The binder covered a surface of a RusA family crossover junction endodeoxyribonuclease from Caulobacteraceae, made up of an exposed β-strand, a neighbouring helix and the loops around them. It was a 90-residue minibinder, mutated in steps. Each variant was compared with the reference, meaning the best design up to that point. Nothing was measured experimentally: all structures and binding effects are computational predictions.

Target sequence: MSNEIDNLKWLGGAVVRGRTIGDVWQFEINEVTSQARVYKQALHEFFRTQMPLRPKWGEFEVDVQIHLNPNFPQIDVDNVAKAVLDGIKSHVFVDDSQIMRLLVEKLPSESEKLFIEVRKR

Starting binder: MSIRVRLRRRLSRDDVELAKRLVEYLKEIRKELEKMSPLEVMKVILKFFKDNGVSNSEVQALWADSDGNIEFRFKNGLIIEIPSRFLLKR

Predicted starting complex, target first:
Amino acid sequence: MSNEIDNLKWLGGAVVRGRTIGDVWQFEINEVTSQARVYKQALHEFFRTQMPLRPKWGEFEVDVQIHLNPNFPQIDVDNVAKAVLDGIKSHVFVDDSQIMRLLVEKLPSESEKLFIEVRKR
Amino acid sequence: MSIRVRLRRRLSRDDVELAKRLVEYLKEIRKELEKMSPLEVMKVILKFFKDNGVSNSEVQALWADSDGNIEFRFKNGLIIEIPSRFLLKR
């Protein structure tokens, strides 16, 4: 059973959506790519206009779900994860060394998107 | 300390040998691993798989933490779990 905090509105629009629930940040990105520049540009615009943050010190856990149609071309999960995490750092946390636990998984889906959850310990 | 290999389909000799080679490799680079973030560890181990003929596209999920626990799940159902006590000095 989710609590009332889990029902908070998503911020953002067509490419990037995000929300904060306590010490948890969730992002949905409607693009799957290994090109870090794509994520950096989209996330920078999102954080600048929709969710201004100051990066935090401390320890974090991160889950990255890569949702792919079964017919989507093969991708390297670590390159996608690196690319999107490069777009998130300097906004939520300062550096990748703050990530104490990382889960990356591919999931079958009708559409291509990333779902990322960042949790402060 | 043991590597736990769980397979949702039959376990091949090649799967066992891959896991053994991975263990030996991780022992060789243990000191470097202790200084790496989980993402860095992930990339190092995926390179090992590639060098041993396992494409990154065969990886369904992977998990790593700063305590040194590592898990890889492959499309064919192979799971390789490496508990932290195996990789890190206490």

In the starting model, binder strand 2 (Q60 to D65) paired with the target strand (R101 to L107) through backbone hydrogen bonds. Binder helix 2 lay alongside, with P38, L39, M42, K43 and L46 reaching toward target D78, K82, I99, L102 and V104.

## Step 1: S66D

S66D scored above the starting design. Binder S66, in the loop after strand 2, had packed against target M100 and shared a backbone hydrogen bond with it. Aspartate kept both and added a salt bridge to target R121, which may have outweighed its closeness to the acidic target E59. Elsewhere, binder L62 gained packing on target V104, while binder K43 lost its bonds to target D78 and N79. This variant became the reference.

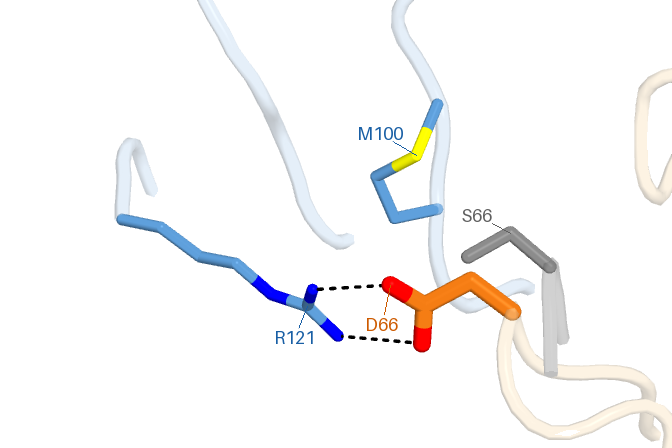
S66D beside target M100 and R121, with the old side chain gray, the new one orange and target residues blue. The close-ups each come from a single predicted structure, whose polar contacts are dashed; the description keeps to bonds found in a majority of the models.

## Step 2: A64G and D66S

The predicted effect of A64G with D66S was strongly negative, and the binder could no longer be placed reliably. Binder A64 had formed a strand-pairing hydrogen bond with target L102, and D66 had supplied the bridge to target R121. Since D66S merely restored the starting serine, glycine was the likelier cause. Its flexible backbone tends to destabilize β-strands.

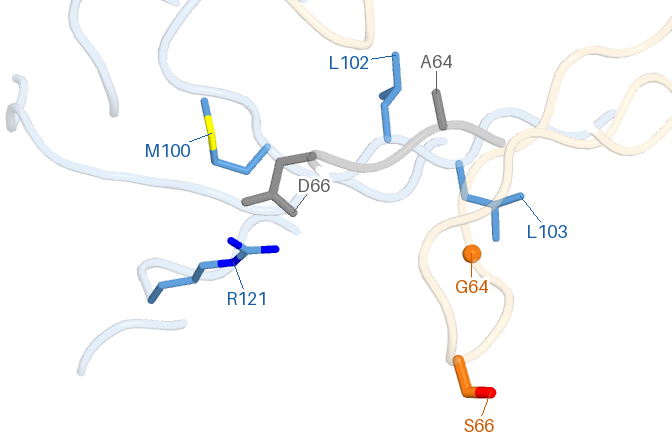
A64G and D66S, laid onto the earlier design's pose, near target M100, L102, L103 and R121.

## Step 3: S37E and A61S

Together, S37E and A61S scored far below the reference and left the binding mode uncertain. Binder S37, just before helix 2, had only grazed target S97, whereas A61 in strand 2 had rested against target E105. Either the new charge or the new hydroxyl could have been responsible, as neither was tested alone.

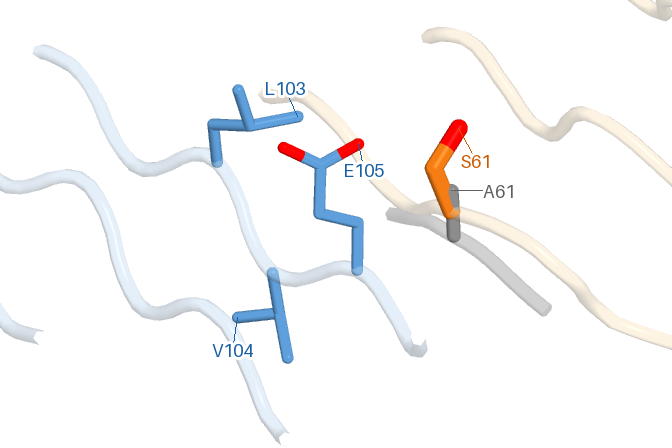
A61S with target L103, V104 and E105.

## Step 4: A64S

A64S was predicted to be severely damaging, with no dependable complex. Serine could in principle have kept the backbone bond to target L102, so the contacts alone did not explain this. Taken with the glycine result, it suggested that alanine's small nonpolar side chain helped hold the binder's strand in shape.

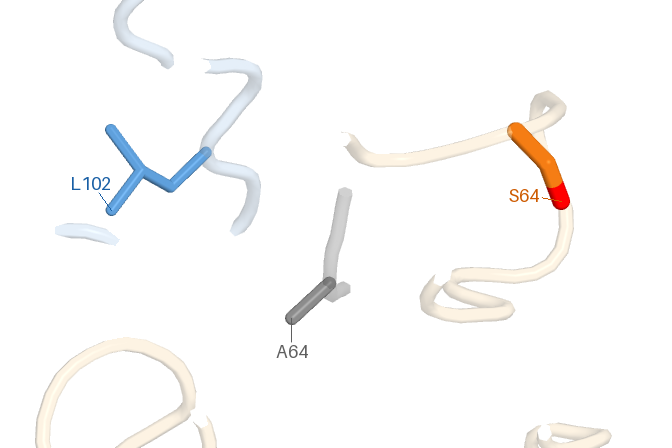
A64S beside target L102, laid onto the earlier design's pose.

## Step 5: P38T

With P38T, predicted affinity was much lower and the binder's position became unclear. Binder P38, at the start of helix 2, had packed against target M100 in the reference. Threonine brought a hydroxyl to this largely nonpolar contact, which may have been costly to shield from water.

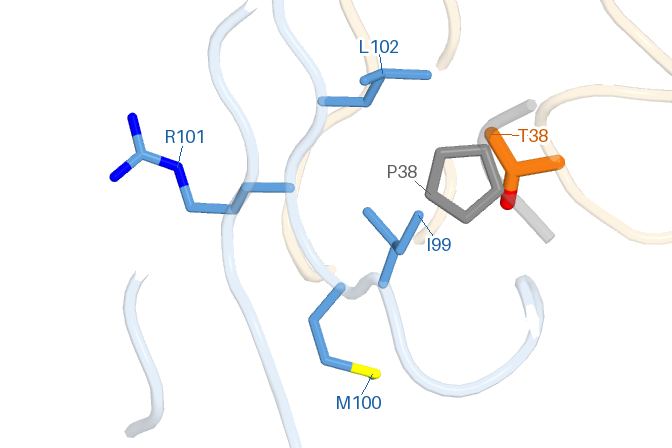
P38T with target I99, M100, R101 and L102.

## Step 6: P38D and L39D

The pair P38D and L39D scored far below the reference, and no convincing arrangement emerged. Binder P38 had touched target M100, and L39 had packed against target D96 and L102. Two carboxylates probably suited this hydrophobic patch poorly, especially near the acidic D96, though their separate effects were unknown.

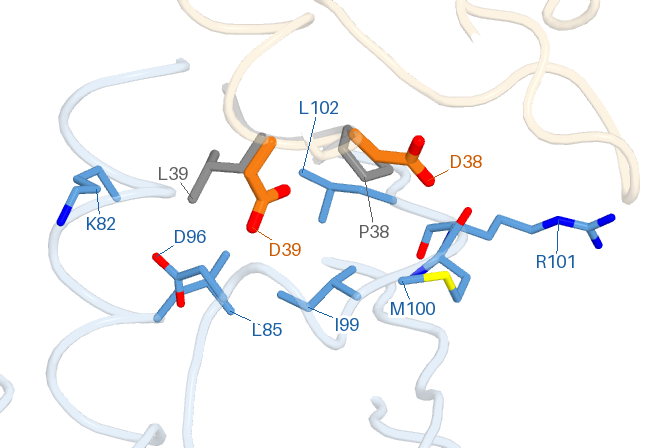
P38D and L39D, laid onto the earlier design's pose, among target residues including D96, M100 and L102.

## Step 7: W63E

W63E had a large negative predicted effect, leaving no trustworthy model of the complex. The tryptophan in binder strand 2 had lain across target R101 and L103. Glutamate might have been expected to attract R101, so simple charge pairing did not account for the result. Poorer coverage of the nonpolar L103 was one possibility.

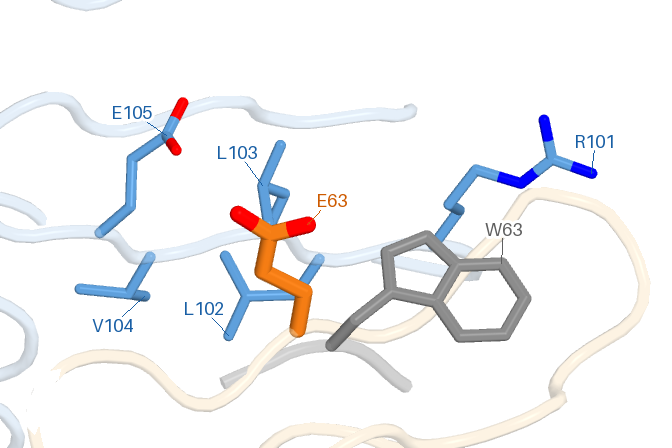
W63E, laid onto the earlier design's pose, opposite target R101 to E105.

## Step 8: L62R

Predicted affinity was far lower for L62R, which did not dock convincingly. Binder L62, in strand 2, had both hydrogen-bonded to the backbone of target V104 and packed against that residue. Arginine probably forced a charge into a sheltered, hydrophobic part of the interface.

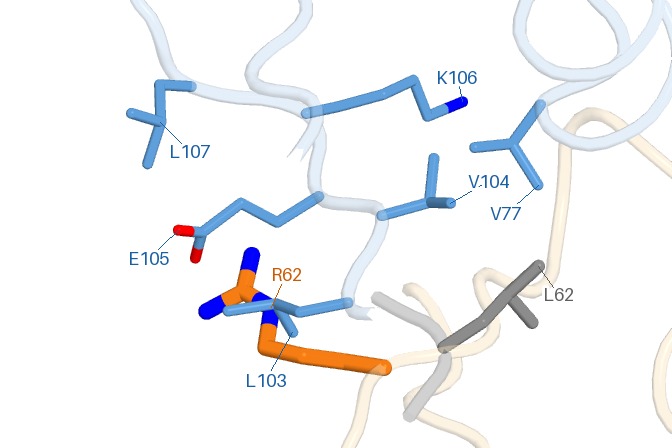
L62R, laid onto the earlier design's pose, near target V77 and L103 to L107.

## Step 9: L62Q

L62Q was also predicted to be highly damaging, again without a reliable placement. Glutamine is neutral and close to leucine in size, so charge and bulk could not explain both results at this position. More likely, the contact with target V104 called for a nonpolar side chain.

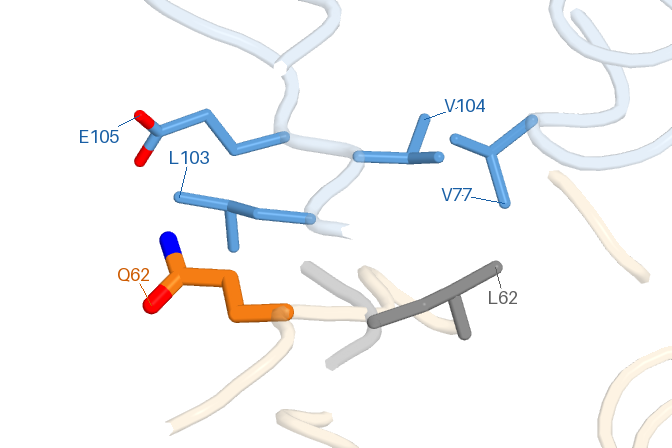
L62Q, laid onto the earlier design's pose, near target V77, L103, V104 and E105.

## Step 10: D65N

D65N scored far below the reference, and its binding mode was unresolved. Binder D65, at the end of strand 2, had packed against target R101. Asparagine has nearly the same shape but no charge, which suggested that the negative charge mattered, although no salt bridge had been seen there.

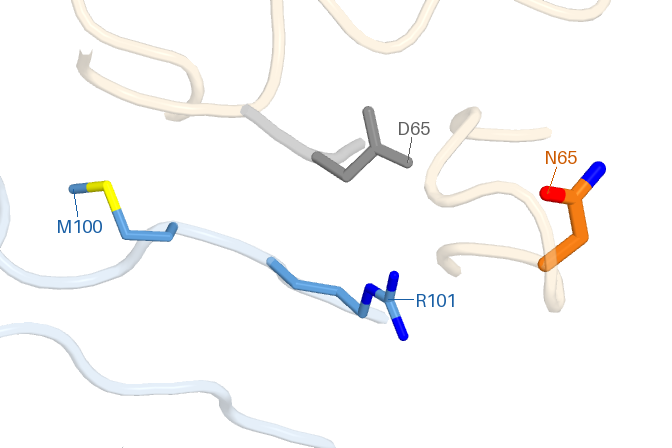
D65N, laid onto the earlier design's pose, beside target M100 and R101.

## Step 11: K43Q

K43Q was predicted to be advantageous. In the reference, binder K43 on helix 2 only brushed target K82, another positive residue. Glutamine packed against target D78 and hydrogen-bonded to D78 and N79, so a neutral amide seemed to suit this mixed-charge surface. Binder E58 also gained a salt bridge to target K106, while a few packing contacts were lost, including that of binder P38 with target M100. K43Q joined S66D in the reference.

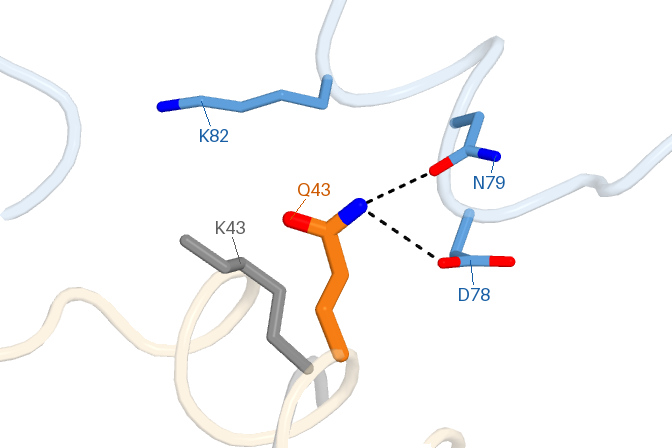
K43Q with target D78, N79 and K82.

## Step 12: L39W

L39W was predicted to be tolerated, scoring about level with the reference. Binder L39 had packed against target A81, K82 and L102, and tryptophan extended this to L85 and D96. However, binder Q43 lost its contacts with target D78 and N79, which may have cancelled the benefit. Leucine was retained.

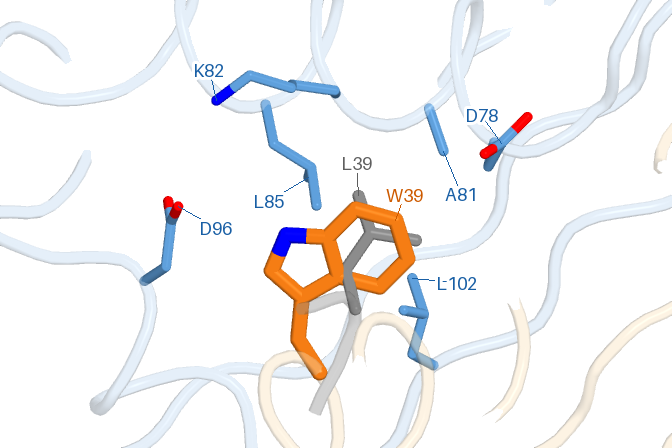
L39W with target D78, A81, K82, L85, D96 and L102.

## Step 13: L62M

Predicted affinity was higher with L62M. Like leucine, methionine packed against target V77, D78 and V104 and kept the backbone bond to V104, so the contacts did not explain the gain. Its flexible chain may have fitted more comfortably while remaining nonpolar, unlike arginine and glutamine. The mutation was carried forward.

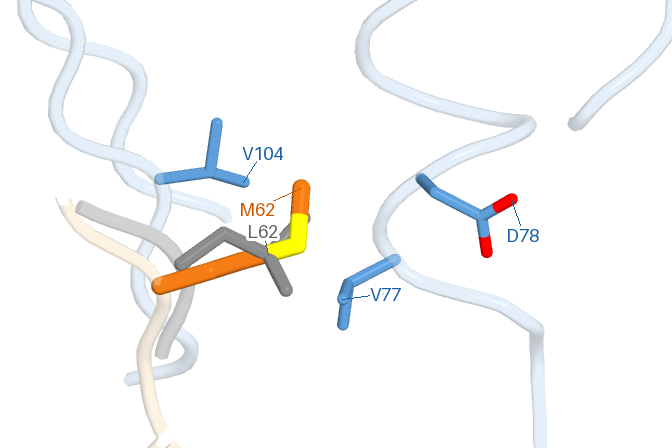
L62M with target V77, D78 and V104.

## Step 14: W63R and D66W

For W63R combined with D66W, the predicted effect was positive. At binder position 63, arginine kept the packing on target L103 but lost that on R101, whose like charge now lay nearby. At position 66, aspartate had bridged to target R121 while sitting near the acidic target E61. Tryptophan gave up both interactions and restored packing and a backbone bond with target M100.

Binder P38 also gained packing on target I99 and L102, and binder L39 on target L85. Neither mutation could be credited separately, and both entered the reference.

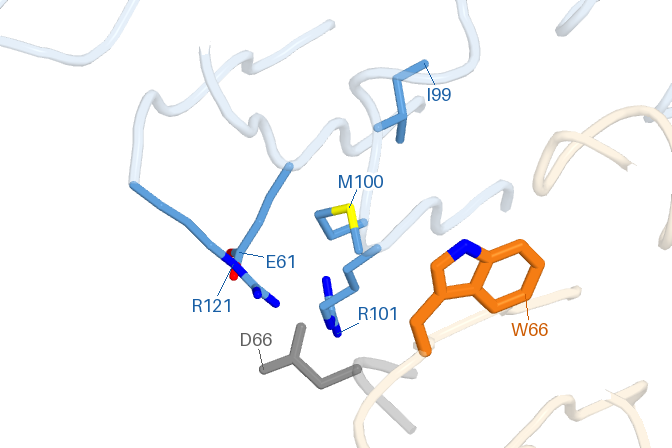
D66W with target E61, I99, M100, R101 and R121.

## Step 15: K50R

K50R left predicted affinity essentially unchanged. Binder K50, on helix 2, had made no consistent contact with the target, and arginine only just reached target D78. The position seemed too peripheral for this exchange to matter, and lysine stayed.

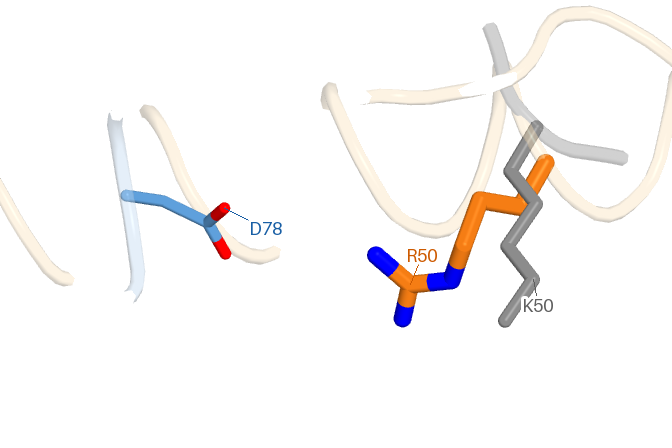
K50R near target D78.

## Step 16: P38I

P38I scored on a par with the reference and was not adopted. Binder P38 had packed against target I99 and L102, whereas isoleucine contacted M100 and L102. Proline was therefore not essential, which supported the inference that threonine and aspartate had been too polar here.

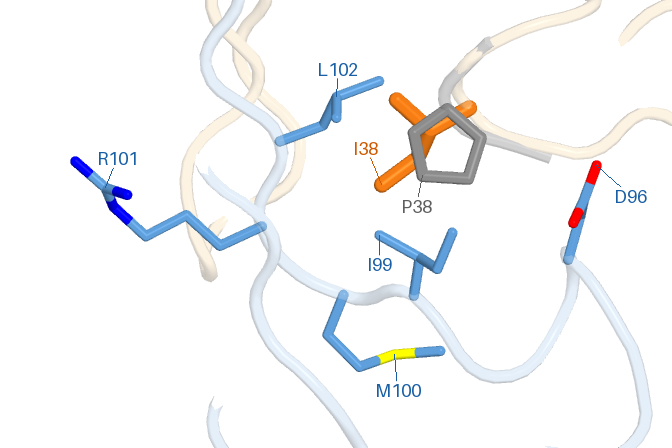
P38I with target D96, I99, M100, R101 and L102.

## What the target wants

The best design came from step 14 and carried K43Q, L62M, W63R and S66W relative to the start. It scored far above the starting binder, and its interface was predicted with confidence.

Final binder: MSIRVRLRRRLSRDDVELAKRLVEYLKEIRKELEKMSPLEVMQVILKFFKDNGVSNSEVQAMRADWDGNIEFRFKNGLIIEIPSRFLLKR

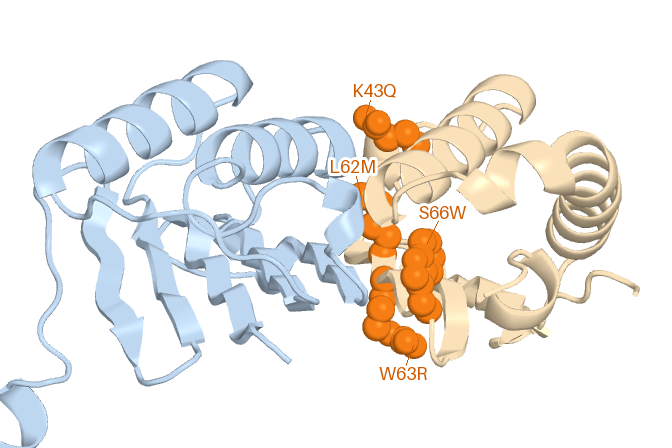
The final complex, with the target pale blue, the binder pale orange and side chains that differ from the start as orange spheres.

The predictions favored an intact strand pairing, with the backbones of binder residues 60, 62, 64 and 66 bonded to target K106, V104, L102 and M100. Along this stretch they favored methionine at 62, alanine at 64 and aspartate at 65. Position 63 accepted tryptophan or, alongside W66, arginine, both covering target L103. Position 66 did well with either aspartate reaching target R121 or, alongside R63, tryptophan against target M100.

On binder helix 2, they favored nonpolar residues at 38 and 39 over the patch around target L102, and glutamine at 43 beside target D78. Extra bulk at 39 and arginine at 50 brought no predicted gain.

The changes to avoid were polar side chains at binder positions 38 and 62, glutamate at 63, glycine or serine at 64, asparagine at 65, and the combinations P38D with L39D and S37E with A61S.